The target is a bacterial VRR-NUC domain-containing protein, and the sequence used may cover only one domain of it. Its site consists of two helical stretches, nearby loops and a little strand, mixing aromatic side chains with lysines and arginines.

Target sequence: MPKKKKPLIPLLPEVMDFRLANDERLEKKIQSDIMKYLKSVPYSSFAKIAQGPWSKDGVSDIVGCFYGRSVVMEVKRKTTEPTALQATYLNDNVKARGFSAVVRSVPDAKEVIRRIWFQIRNEI

The starting design is a 68-residue minibinder with two helices joined by a loop: MTKYELEELLFQKWFETEDIIYILGLGADPDDDDSDEYKGLPPATKAAIRANKARARSLKAQLYKLRQ

Co-folded model of the target and the binder:
Amino acid sequence: MPKKKKPLIPLLPEVMDFRLANDERLEKKIQSDIMKYLKSVPYSSFAKIAQGPWSKDGVSDIVGCFYGRSVVMEVKRKTTEPTALQATYLNDNVKARGFSAVVRSVPDAKEVIRRIWFQIRNEI
Amino acid sequence: MTKYELEELLFQKWFETEDIIYILGLGADPDDDDSDEYKGLPPATKAAIRANKARARSLKAQLYKLRQ
């Protein structure tokens, strides 16, 4: 019997997945610089999630809020994609009316914040 | 101008100011002012980075004051 290919878990269309810059550094350095940017964003509160024995599987690298809305970001290098558990977490946050993104550079994170802000202002 | 219109304007100016800071860095990390890359920037460029950082802090303070 041929082995059945494992299905991919696609990101919902509402998950932002930008590739605005070609950052080739290690994922840890990219994540650190994204956190520096996010700490500067007005009306936001973000934390880097440390993976430990008590962490839920698939929880995004960065979790927080912006203008009272849930925002989660998975940090990846340019050639990698979220795992199935990470994609599920990102999708579930969107289903709960939060904002989710995959970010690979500081410009990606900036665009995520800009898009959320524009959407929030248009809903008023 | 309404409170909401002022908040939108200040936030837009904050975005623009943050973009200017990163552009001025020209590949150096503008937040790592002890790095050789940053120290190698022209003196006028470093002064502009510092001025724009001060402006960004002021815009953020104005935003938070607006919400008091």

Every structure and outcome here is a model's prediction, and none is a laboratory measurement. Each design makes changes to the incumbent, the best binder so far, which at first is the starting design.

As a result of Glu7Asn and Trp14Tyr, much of the predicted affinity is lost. In the incumbent's first helix, Glu7 hydrogen-bonds to target Tyr67 and forms a salt bridge with target Arg121, while Trp14 lies against target Tyr37, Ser40, Val41 and Pro42. The variant cannot be placed reliably. Losing the charge or shrinking the ring could each be responsible.

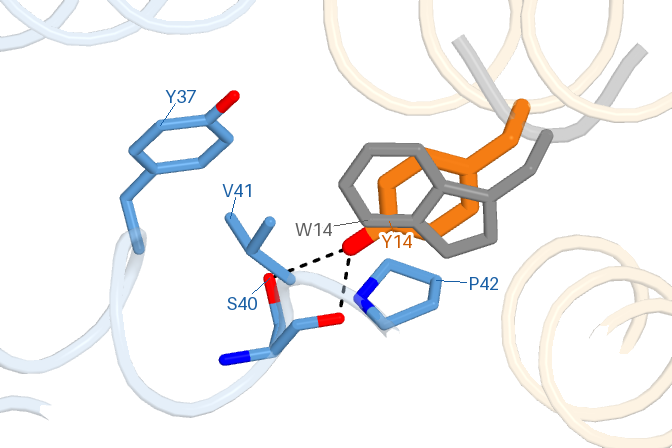
Trp14Tyr beside target Tyr37, Ser40, Val41 and Pro42, with the old side chain gray, the new one orange and the target's residues blue. Throughout, dashed lines are the polar contacts of just the one model drawn; the text counts only contacts that most of the models share.

For Leu63Gln with Arg67Gln, predicted binding moves sharply downward. Both positions are in the second helix, where Leu63 rests on target Pro42 and Tyr43, and Arg67 on target Tyr43 and Tyr67. No dependable binding arrangement emerges, perhaps because polar glutamines cover these rings poorly.

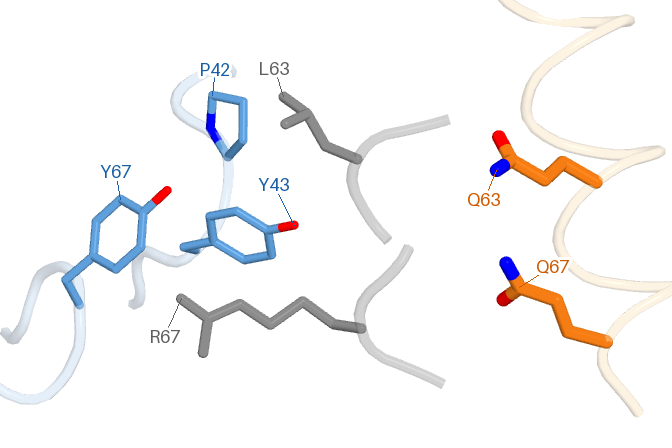
Leu63Gln and Arg67Gln, laid onto the earlier pose, with target Pro42, Tyr43 and Tyr67.

Predicted binding strength for the Phe11Ala and Asp19Glu variant seems far lower than for the incumbent. Binder Phe11 nestles among target Pro42, Tyr43, Phe66, Tyr67 and Trp117, and binder Asp19 pairs with target Lys110 and Arg114. The variant's position on the target is uncertain. Glutamate keeps the charge, so removing the ring is the likelier cause.

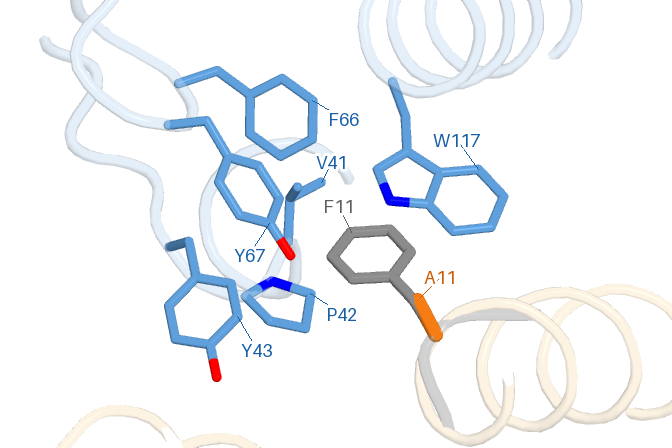
Phe11Ala, laid onto the earlier pose, among target Pro42, Tyr43, Phe66, Tyr67 and Trp117.

Tyr4Arg, assessed against the target, gives a predicted gain in affinity. Near the start of the first helix, Tyr4 makes a backbone hydrogen bond to target Arg121, whereas Arg4 lies against target Asn122. Binder Arg67 also gains a hydrogen bond to the backbone of target Ile124, though some packing on target Tyr43 and Trp117 goes. A long, flexible polar side chain may suit this edge better than a ring. This design becomes the incumbent.

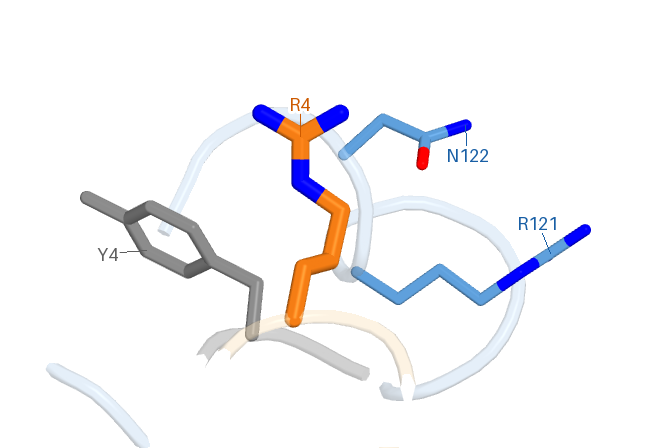
Tyr4Arg with target Arg121 and Asn122.

With Arg4Leu and Glu7Arg, affinity is predicted to fall. Binder Leu4 gives up the contact with target Asn122, and binder Arg7 only grazes target Tyr67, without the glutamate's hydrogen bond. The bond from binder Arg67 to target Ile124 also disappears. Reversing a charge beside a basic surface is plausibly costly, but the changes cannot be separated.

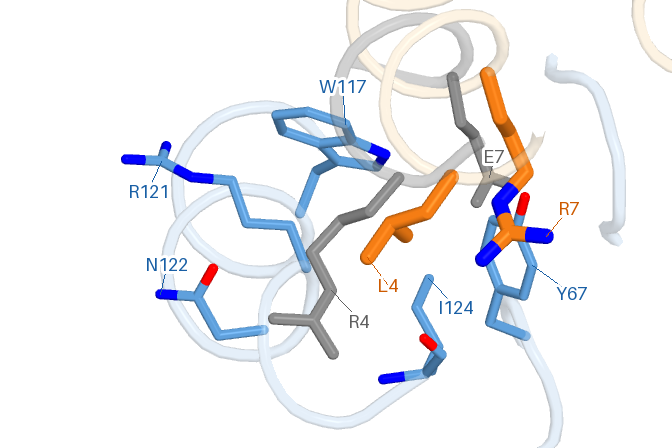
Glu7Arg and Arg4Leu near target Tyr67, Trp117, Arg121, Asn122 and Ile124.

Glu7Tyr and Glu8Asp send predicted binding steeply downward. Binder Tyr7 still hydrogen-bonds to target Tyr67 and packs against target Tyr43. The shorter binder Asp8 touches target Trp117 but loses the salt bridge that Glu8 makes with target Arg121. Keeping the hydrogen bond is not enough here, which suggests that the charge and reach of these glutamates matter.

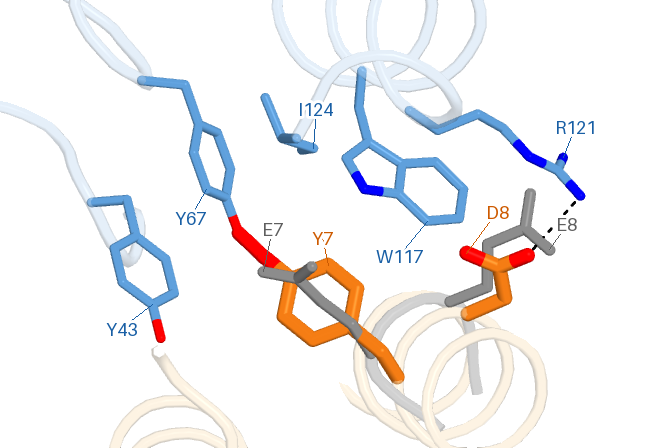
Glu7Tyr and Glu8Asp with target Tyr43, Tyr67, Trp117 and Arg121.

Modelled binding for the Phe15Leu and Tyr64Asp variant is about level with the incumbent. Binder position 15 shifts its packing from target Arg114 to Trp117. Binder Asp64 just brushes target Tyr43, giving up the tyrosine's hydrogen bonds there and its packing on target Pro42. A salt bridge to target Lys110 passes from binder Asp19 to Glu18. Either the rings are dispensable or the effects offset each other, and the incumbent stays.

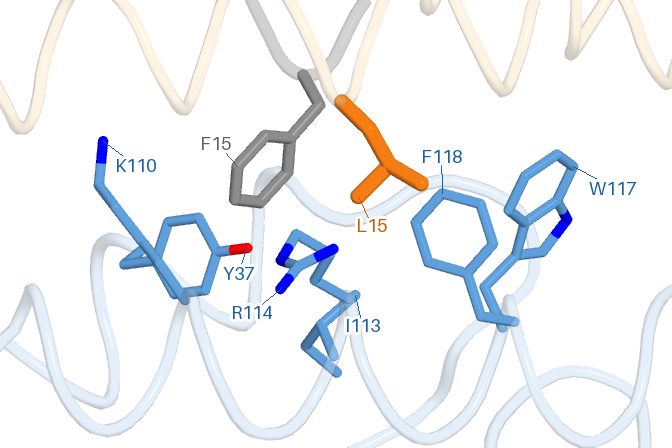
Phe15Leu near target Lys110, Ile113, Arg114 and Trp117.

The variant with Gln12Asn and Phe15Tyr shows a computed gain in affinity. Binder Gln12 has no persistent contact in the incumbent, but Asn12 hydrogen-bonds to target Trp117. Binder Tyr15 keeps the packing on target Arg114 and adds packing on Lys110 and a hydrogen bond to its backbone. These polar contacts may outweigh the lost salt bridge between binder Asp19 and target Arg114. Both changes are carried forward.

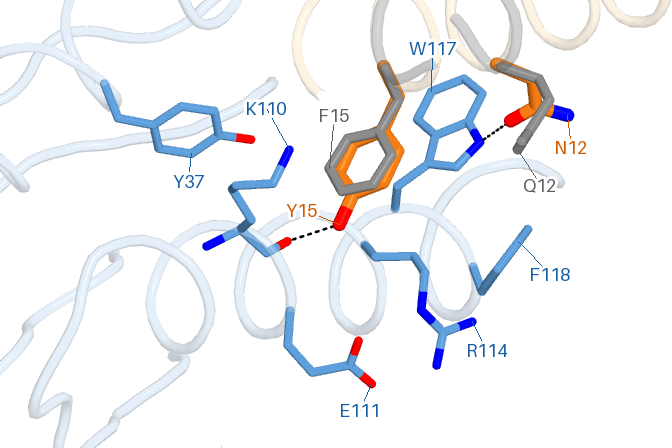
Phe15Tyr and Gln12Asn with target Lys110, Arg114 and Trp117.

As a result of Asp29Gln and Lys60Phe, predicted affinity drops heavily. In the binder's loop, Gln29 escapes the like-charge approach to target Asp33 but loses the salt bridge to target Lys36. In the second helix, Phe60 still touches target Pro42 but has no donor to replace the lysine's hydrogen bond to the backbone of target Ser40. Either loss could contribute.

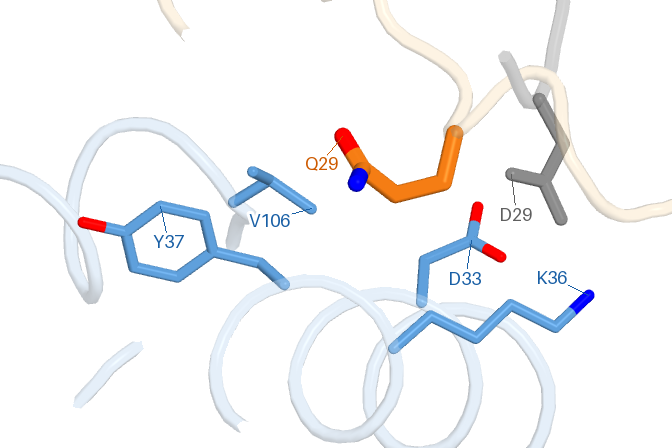
Asp29Gln beside target Asp33, Lys36 and Val106.

For Tyr15Leu, predicted binding moves neither up nor down. Leucine loses the hydrogen bond to target Lys110 and makes only glancing contacts, while binder Tyr22 picks up packing on that lysine. The tyrosine at 15 therefore seems inessential, and its hydrogen bond is a doubtful explanation for the earlier gain. The incumbent keeps Tyr15.

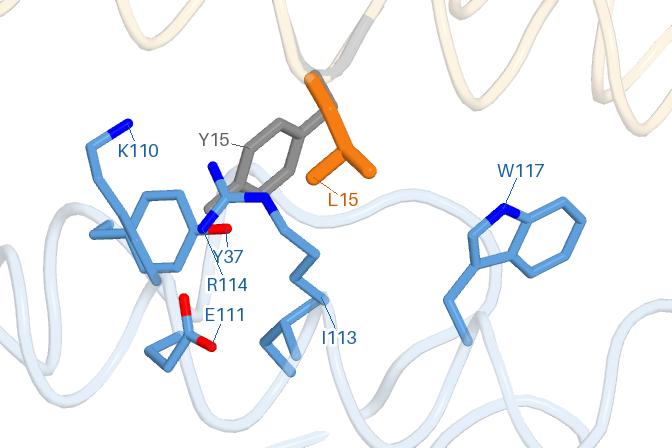
Tyr15Leu near target Tyr37, Lys110, Ile113, Arg114 and Trp117.

The Glu7Pro variant is expected to bind more weakly than the incumbent. Binder Pro7 skims target Trp117 and loses both the packing and the hydrogen bond with target Tyr67. This change isolates position 7, although proline's tendency to disturb a helix may add to the cost of removing the glutamate.

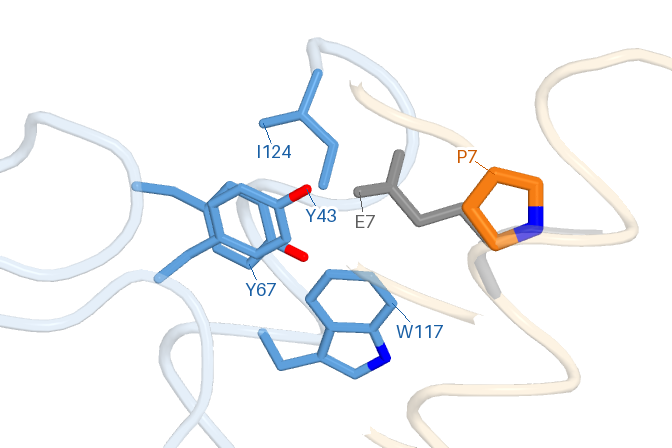
Glu7Pro with target Tyr43, Tyr67, Trp117 and Ile124.

Lys60Leu with Arg67Tyr gives a large predicted loss in affinity. In the incumbent, Lys60 bonds to the backbone of target Ser40 and Arg67 rests on target Tyr43. The variant finds no trustworthy placement. Like phenylalanine, leucine at 60 cannot donate a side-chain hydrogen bond, a possible common cause, though the change at 67 may also matter.

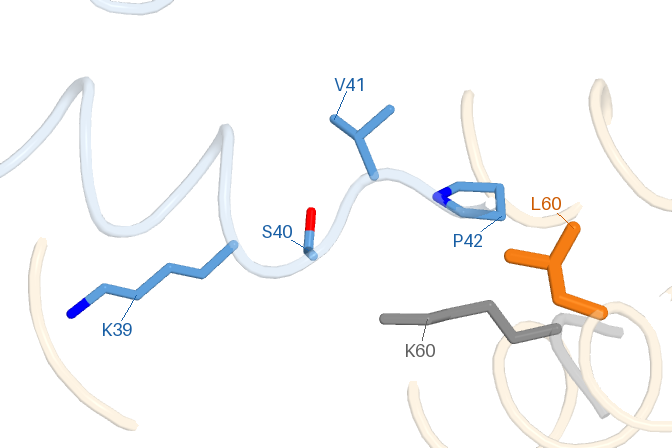
Lys60Leu, laid onto the earlier pose, beside target Lys39, Ser40, Val41 and Pro42.

With Phe11Tyr and Leu63Met, modelled affinity falls a long way. Binder Met63 preserves the leucine's contacts with target Pro42 and Tyr43. Binder Tyr11 keeps target Pro42 and Trp117 but loses Phe66 and Tyr67, and binder Asn12 loses its hydrogen bond. The added hydroxyl may fit poorly in this largely nonpolar pocket.

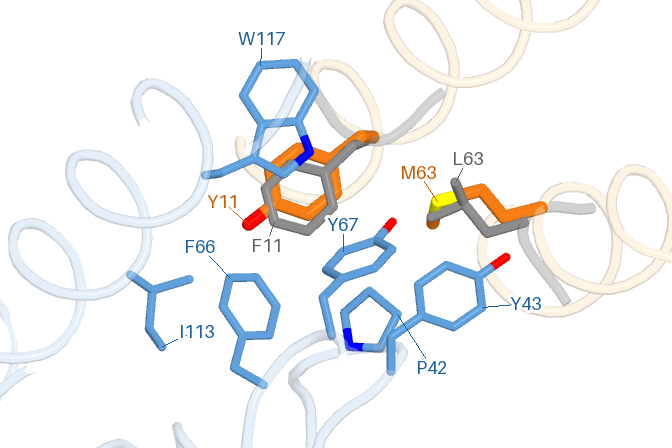
Phe11Tyr and Leu63Met with target Pro42, Tyr43, Phe66, Tyr67 and Trp117.

Under Glu7Val and Leu63Met, the direction of predicted binding is downward. Short, nonpolar Val7 cannot hydrogen-bond to target Tyr67, while Met63 keeps its contacts and adds packing on target Tyr43. The decline is milder than when Met63 accompanies Tyr11, which casts further suspicion on that tyrosine.

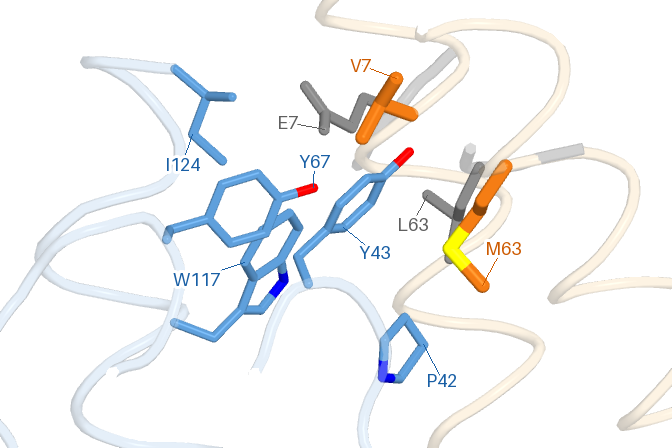
Glu7Val and Leu63Met near target Pro42, Tyr43, Tyr67 and Trp117.

Computed binding strength for the Glu7Met and Arg67Val variant is lower than for the incumbent. Binder Met7 leaves target Tyr67 for Ile124, while binder Val67 still touches target Tyr43. Methionine has roughly glutamate's reach without its carboxylate, so length alone may not suffice, though the valine could share the blame.

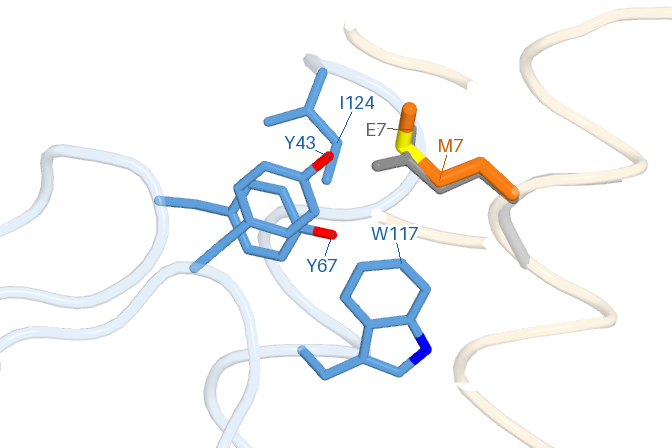
Glu7Met with target Tyr43, Tyr67, Trp117 and Ile124.

The loop variant with Asp29Glu and Asp31Asn shows a predicted gain in affinity. Binder Glu29 makes no lasting contact, giving up both the salt bridge to target Lys36 and the unfavorable closeness to target Asp33. Binder Asn31 grazes target Lys29 instead of Lys36. Binder Glu7 gains packing on target Trp117, while binder Asn12 loses its bond there. Reduced repulsion may help, but the contacts do not clearly explain the result. This design becomes the incumbent.

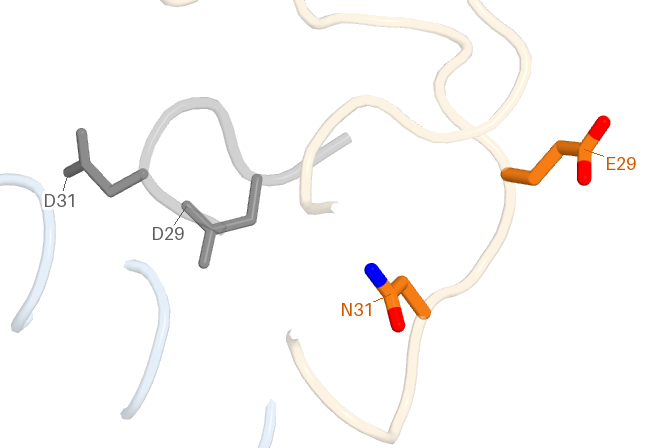
Asp29Glu and Asp31Asn, with the old binder laid onto the new pose and no target residue close enough to draw.

As a result of Phe11Tyr and Glu18Asp, predicted affinity is greatly reduced. Binder Asp18 gains a salt bridge to target Lys110 and packing on Tyr37, where Glu18 makes only faint contact. However, binder Tyr11 loses target Pro42, and binder Trp14 slips off target Tyr37 and Ser40. Tyr11 now features in large losses with different partners, suggesting that the pocket tolerates its hydroxyl poorly.

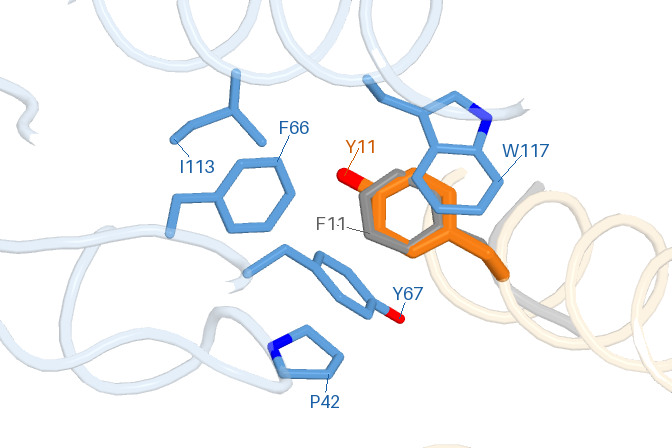
Phe11Tyr among target Pro42, Phe66, Tyr67, Ile113 and Trp117.

The best design overall carries Tyr4Arg, Gln12Asn, Phe15Tyr, Asp29Glu and Asp31Asn. It is predicted to bind far better than the starting design, with a confidently modelled interface.

Final sequence: MTKRELEELLFNKWYETEDIIYILGLGAEPNDDDSDEYKGLPPATKAAIRANKARARSLKAQLYKLRQ

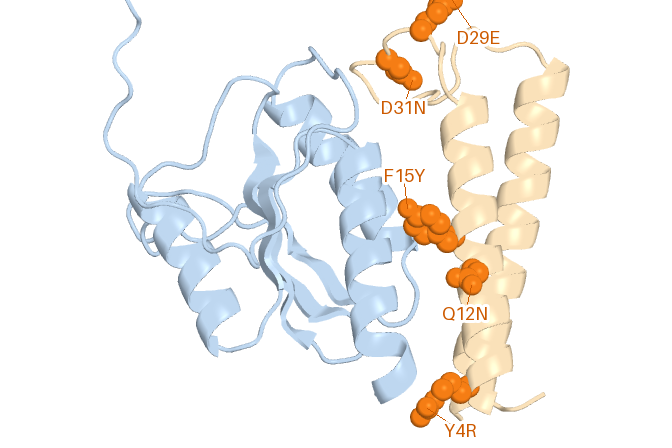
The whole final complex, with the target pale blue, the binder pale orange and side chains that differ from the start as orange spheres.

The predictions favor a binder with an aromatic center, with Phe11 against target Pro42, Phe66 and Trp117, and Trp14 over target Tyr37, Ser40, Val41 and Pro42. Beside it they favor glutamates, at binder position 7 for target Tyr67 and at 8 for target Arg121, and an arginine at 4 against target Asn122. In the second helix they favor Lys60 as a donor to the target backbone around Ser40, a nonpolar side chain at 63 on target Pro42, and Arg67 reaching target Tyr43, Tyr67 and Ile124. Most of these preferences are inferred from paired changes, and only the arginine at 4 has an isolated gain behind it.

Binder position 15 accepts aromatic residues or leucine, position 64 appears tolerant, and the loop does not seem to need a salt bridge from position 29. The predictions argue against replacing Glu7, shortening Glu8, shrinking Phe11 or giving it a hydroxyl, and putting a nonpolar residue at 60.